Stepwise changes to a minibinder against a Cohaesibacter copper chaperone

The target was a copper chaperone from Cohaesibacter, or possibly one domain of it.

Target sequence: MIKLNVQEMACGGCVKSVTEAVKGVDASAEVDASLETGEVKVESGANPEAIRTAIEEAGFPAALA

Starting minibinder, 85 residues: SAELDRMLAELEAMLDKLPGADRLRHILKLARRLVERRGEIVKRKLKEAESKGDREKVIELGREFEKANKEMLEEIRGMIEAAMN

A model of the two together, with the target as the first chain:
């Protein structure tokens, strides 16, 4: 379980973008994102920093929790 | 892009007509920041693709940038229109 704090997710389209960015690193990943808290939980064996970087490359400031 | 800037201005004008729409104003503020940040990221990626002569990647990056931002702004437009009714 990889946990991130992701900023600037405005609406459902942003959650979709974050999910797609994560799946670009690991297509089998499961993603649970909360617009209310900015918390994103990722089930993946991929490198957590690679996941964080992919989210930032989609436009969303992200930090590992 | 000039089209994304126009869409943002249109959405802001719609919100000016809605009293008590602070949540939607915040959402649009975040959307504007995201469009700007994505623009900076895509400029860097375009430079890399152009330096490699990868014409298909240049077209793809531009299309993906416009599509993602337009889809987001259309979703926000729908939220504003629903609030106006």
């Amino acid at each position: 379980m990889i946990k991130l704090n992701v900023q600037e997710m405005a609406c459902g389209g942003c959650v979709k973008s974050v999910t797609e960015a994560v799946k670009g690193v690991d297509a089998s990943a499961e993603v649970d994102a909360s617009l209310e808290t900015g918390e994103v939980k990722v089930e993946s064996g991929a490198n957590p920093e690679a996941i964080r970087t992919a989210i930032e490359e989609a436009g969303f400031p992200a930090a590992l929790a | 892009s000039a089209e994304l800037d126009r869409m943002l201005a249109e959405l802001e004008a719609m919100l000016d007509k809605l009293p008590g729409a602070d949540r939607l104003r915040h959402i649009l503020k975040l959307a504007r920041r995201l469009v700007e940040r994505r623009g900076e990221i895509v400029k860097r990626k375009l430079k890399e693709a152009e330096s490699k002569g990868d014409r298909e990647k240049v077209i793809e990056l531009g299309r993906e940038f416009e599509k993602a931002n337009k889809e987001m702004l259309e979703e926000i437009r729908g939220m504003i229109e629903a609030a106006m009714n």

The site spanned two stretches of the target. One ran from the loop E8–C11 into a helix bearing G12, G13, C14, K16, S17 and E20. The other ran from helical E56, E57 and A58 into the loop G59–P61. All structures and shifts in binding described here came from a computer model's assessment of predicted interfaces, and none was measured.

The starting binder engaged the site mostly through helix 2. Its I27 and L30 rested on target A10, with L30 also against E8, and its R33 formed a salt bridge with E8. Binder L34 and R37 covered the target's G59–P61 loop, while R38 hydrogen-bonded to target S17 and A58. Binder I41, R44 and K45 gathered around target E57. From helix 3, E75 lay against target C11 and G12 and hydrogen-bonded to the backbone of G12 and G13. Each step changed the best binder so far, called the reference, and was compared with it.

1. R38→Y, in helix 2, greatly reduced predicted binding. The arginine had hydrogen-bonded to target S17 and the backbone of A58, linking the two stretches of the site. With tyrosine the binder could not be placed reliably, so there were no new contacts to inspect. A rigid ring with one hydroxyl probably could not replace the reach and multiple donors of arginine. The starting design remained the reference.

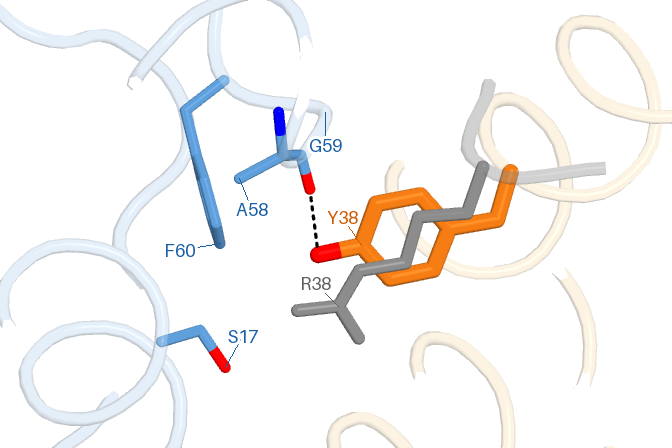
Binder change R38→Y, with the old side chain in gray, the new one in orange and target S17, A58, G59 and F60 in blue. Throughout, dashed lines are the polar contacts of just the one model drawn; the description keeps to bonds found in a majority of the models.

2. With L30→V + I41→P, both in helix 2, the modelled interface deteriorated sharply. L30 had lain against target E8 and A10, and I41 against target E57, but the variant had no dependable placement. Proline lacks a backbone NH and tends to disrupt a helix, while valine has less reach than leucine. Either could have contributed, and neither was kept.

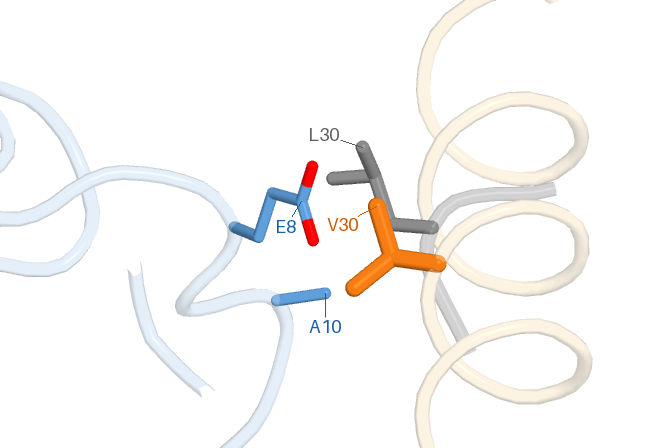
Binder change L30→V beside target E8 and A10.

3. A31→I + R37→K, also in helix 2, gave a poorer predicted binder. R37 had hydrogen-bonded to the backbone of target G59 and lain along G59 and P61, whereas lysine formed a salt bridge with target E8 instead. A31 had grazed target A10, and the larger isoleucine still only brushed A10, C11 and C14. Binder I27 also lost its contact with A10. The new salt bridge apparently did not cover the losses, although the two changes could not be judged apart. The reference stood.

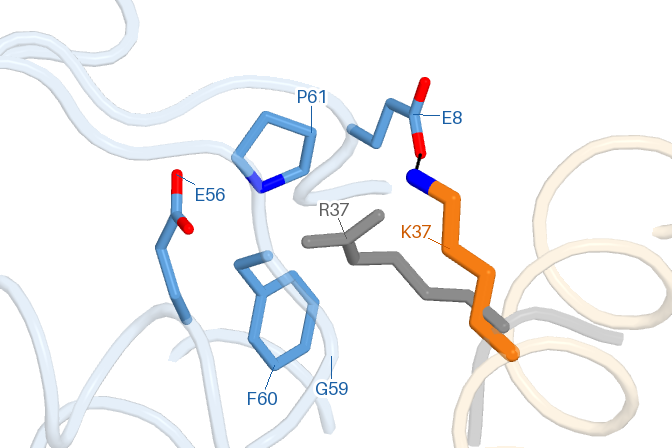
Binder change R37→K with target E8, E56, G59, F60 and P61.

4. Predicted affinity increased with L30→I + R63→E. In helix 2, isoleucine sat against target E8 and A10 as leucine had, while nearby I27 lost its hold on A10. Position 63, in helix 3, had no lasting target contact as either residue. The contacts did not explain the gain or show which change produced it. Both were carried into the new reference.

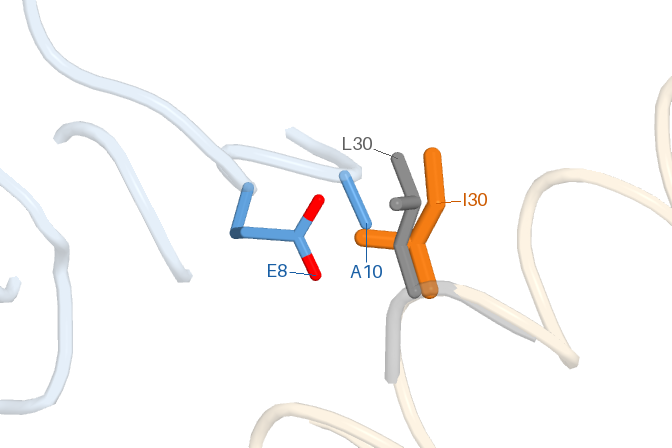
Binder change L30→I beside target E8 and A10.

5. L34→Q, in helix 2, was predicted to diminish binding greatly. Leucine had rested on target G59 and F60. Glutamine stayed against F60 and hydrogen-bonded to the G59 backbone. Elsewhere, binder I27 and M72 gained contact with target A10 and C14 respectively, and binder I41 left target E57. This single change suggested that the patch favored a nonpolar side chain, since burying an amide costs interactions with water that a new hydrogen bond may not repay. Leucine was retained.

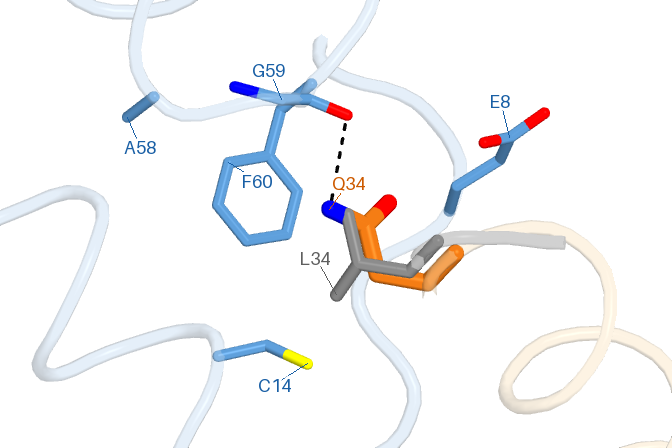
Binder change L34→Q with target E8, C14, A58, G59 and F60.

6. E66→F, in helix 3, improved predicted binding. Neither glutamate nor phenylalanine made a persistent contact with the target, so the interface offered no direct explanation. An effect on the binder's own helix packing was possible but unproven. F66 joined the reference.

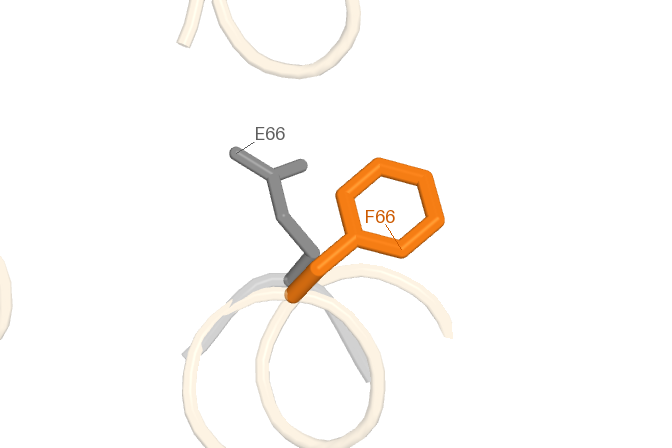
Binder change E66→F, with no target residue near enough to be drawn.

7. After R33→H + R37→K in helix 2, predicted affinity decreased steeply. R33 had paired with target E8, and R37 had engaged target G59 and P61. The model found no trustworthy arrangement for the variant. Histidine is shorter than arginine and mostly neutral, and lysine lacks its flat, hydrogen-bonding guanidinium group, so the hold on both target loops may have weakened at once. The pair was dropped.

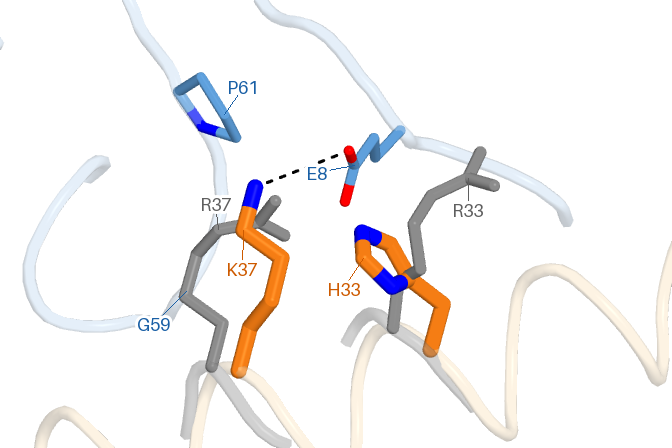
Binder changes R33→H + R37→K near target E8, G59 and P61.

8. A13→K, in helix 1, left predicted binding essentially unchanged. The position had no sustained contact with the target before or after, so the added positive charge presumably had no partner there. The reference kept alanine.

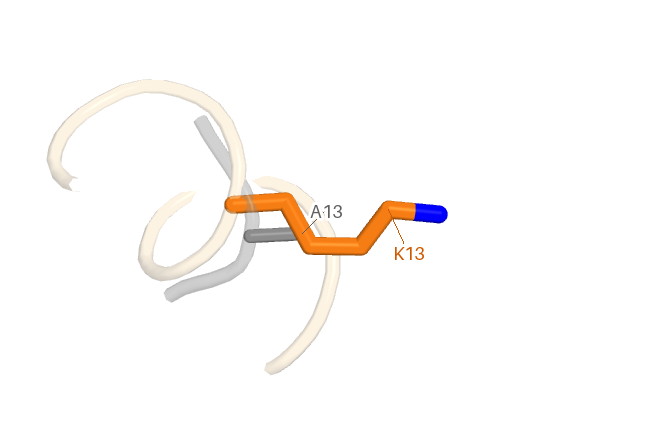
Binder change A13→K, with no target residue close enough to show.

9. With K52→D, in helix 3, predicted affinity stayed about the same. Neither side chain engaged the target consistently, which probably explained why even a charge reversal was tolerated. The change was not carried forward.

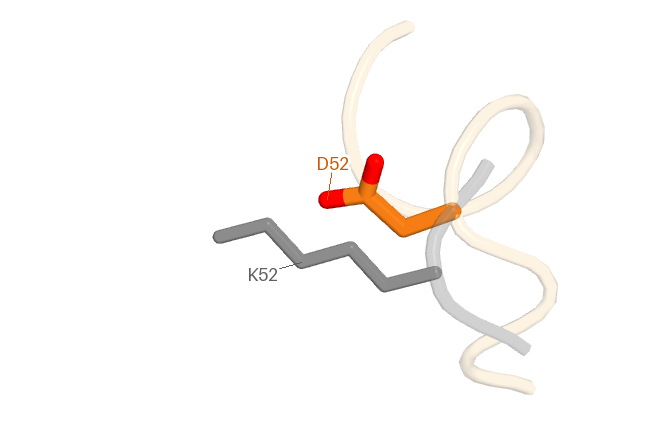
Binder change K52→D, with no target residue within drawing range.

10. R37→V + E71→D produced a much poorer predicted binder. In helix 2, R37 had stretched along target G59 and P61 and bonded to the G59 backbone. In helix 3, E71 had only skimmed target K16. No reliable complex emerged for the variant. Valine has neither the length nor the side-chain donors of arginine, making it the likelier cause, but a contribution from the shorter acid at 71 could not be excluded. The reference stayed as it was.

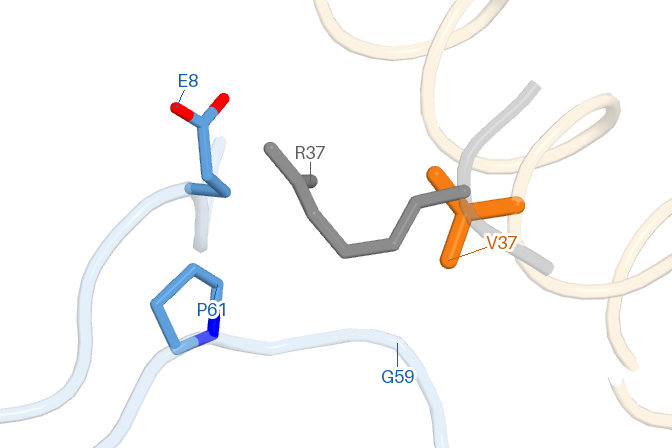
Binder change R37→V near target E8, G59 and P61.

11. E60→Q + E64→K, both in helix 3, was predicted to boost binding greatly. Neither glutamate had held a target contact. Q60 still made none, K64 came lightly within reach of target E20, and neighboring binder F65 settled against target A58. Removing two negative charges and adding a positive one may have suited a site bearing acidic E20, E56 and E57, and the new F65 contact may also have helped. Neither change could be credited alone, and both entered the reference.

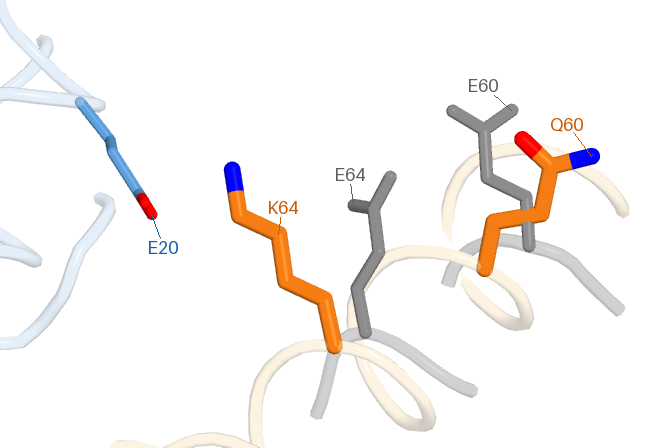
Binder changes E60→Q + E64→K with target E20.

12. Predicted binding was reduced by R33→S in helix 2. The salt bridge from arginine to target E8 became a hydrogen bond from serine. Because the partner stayed the same and nothing else was changed, the result suggested that a long, positively charged side chain served this glutamate better than a short, neutral donor. R33 was kept.

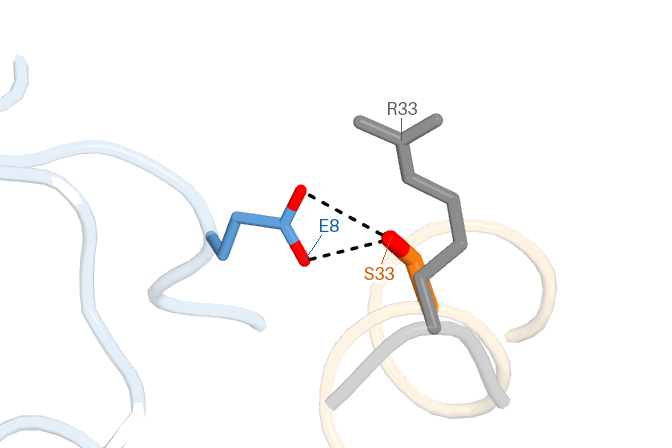
Binder change R33→S beside target E8.

13. With L34→Q + R44→H, both in helix 2, the modelled interface deteriorated severely. Glutamine kept leucine's contacts with target G59 and F60 and added hydrogen bonds to the backbone of E8 and G59. Histidine lost the salt bridge that R44 had made with target E57. Binder R38 gained contact with target F60, and binder M72 with C11 and C14, but R33 lost its bridge to E8 and I41 came off E57. As in step 5, extra hydrogen bonds at position 34 accompanied a large predicted loss, here possibly compounded by the broken salt bridges. Both changes were discarded.

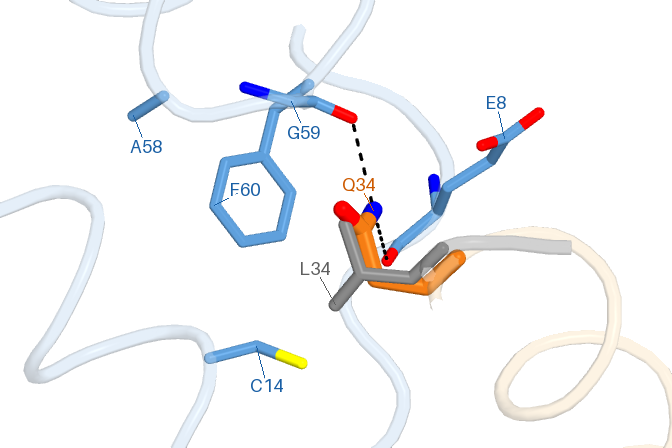
Binder change L34→Q among target E8, C14, A58, G59 and F60.

14. A31→G + K57→E made no appreciable difference to predicted binding. In helix 2, glycine grazed target A10 much as alanine had. The binder's own position 57, in helix 3, formed no regular target contact with either charge. Neither side chain seemed to contribute much to the interface, and the reference was left alone.

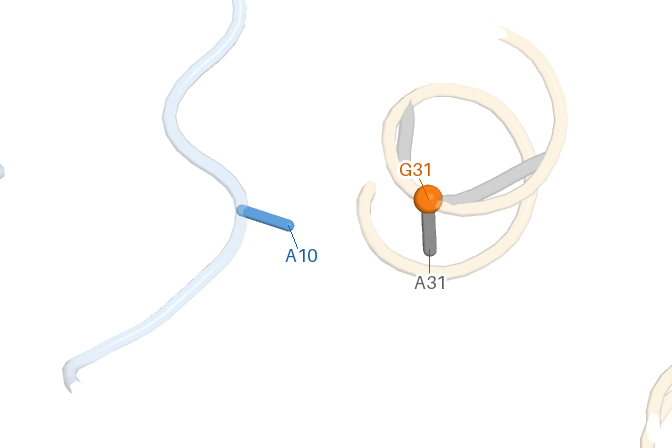
Binder change A31→G beside target A10.

15. I27→L + I41→K, both in helix 2, strongly decreased predicted affinity. I27 was back against target A10 in the reference, and leucine kept that contact. I41 had rested on target E57, while lysine spread across E56, E57 and G59 without forming a salt bridge. Binder R38 gained contact with target F60, and binder M72 with C11 and C14, but F65 lost target A58. A charged residue at 41 may have disturbed a close nonpolar fit despite the nearby acids, though its effect was not isolated. The reference was retained.

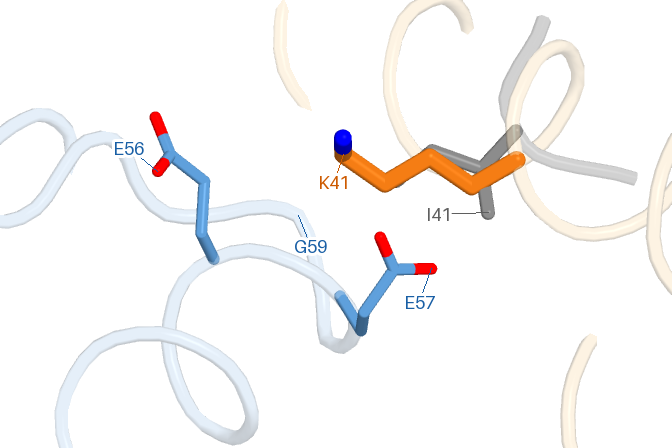
Binder change I41→K with target E56, E57 and G59.

16. A31→G + L34→F, in helix 2, gave a far poorer predicted binder. Phenylalanine lay on target G59 and F60 as leucine had, while glycine lost alanine's faint contact with target A10. Binder I27 also left A10, and binder E75 lost its hydrogen bond to the target G12 backbone. Since A31→G had been tolerated in step 14, the bulky ring was the more plausible cause, perhaps by wedging the surfaces apart. Neither change was adopted.

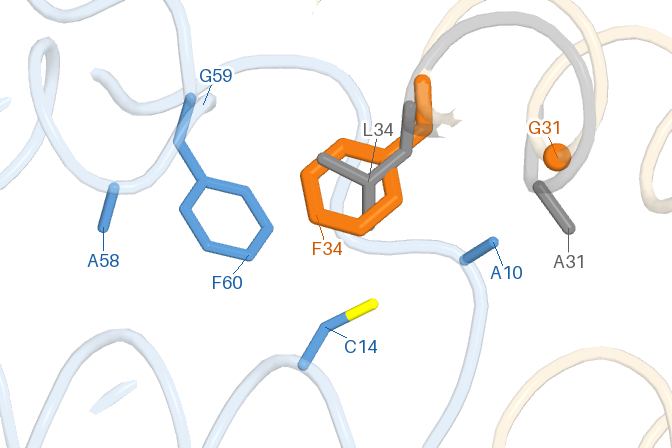
Binder changes A31→G + L34→F with target A10, C14, A58, G59 and F60.

The best design overall was the reference established in step 11, carrying L30→I + E60→Q + R63→E + E64→K + E66→F. It was a far better predicted binder than the start, and its interface was modelled with confidence.

Final sequence: SAELDRMLAELEAMLDKLPGADRLRHILKIARRLVERRGEIVKRKLKEAESKGDREKVIQLGEKFFKANKEMLEEIRGMIEAAMN

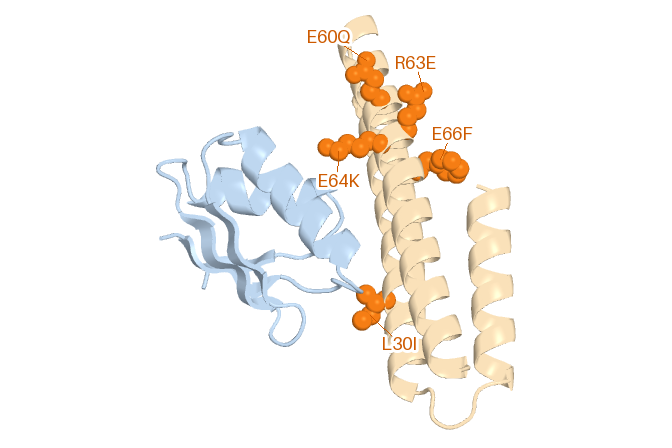
The whole final complex, with the target in pale blue, the binder in pale orange and side chains that differ from the start as orange spheres.

The predictions favored a binder whose helix 2 combined medium-sized aliphatic side chains with long basic ones. Binder I27 and I30 covered target A10, L34 fitted against target G59 and F60, and I41 leaned on target E57. Around them, binder R33 paired with target E8, and R44 and K45 with E57. Binder R38 linked target S17 to the A58 backbone, and R37 lay along target G59 and P61, though without its earlier backbone hydrogen bond in the final model. Single changes supported R33, L34 and R38 most directly, while the case for R37, I41 and R44 rested on paired changes.

On helix 3, binder E75 held the backbone of target G12 and G13, and F65 met target A58, although neither was varied. Every predicted gain included a change on this helix at a position with little or no target contact, and the largest came with less negative charge at binder positions 60 and 64. The predictions argued against glutamine at 34 and against replacing the interface arginines. Less certainly, they also disfavored a bulky ring at 34 and proline or lysine at 41. Overall, they favored preserving the existing nonpolar fit and salt bridges over adding contacts at their expense.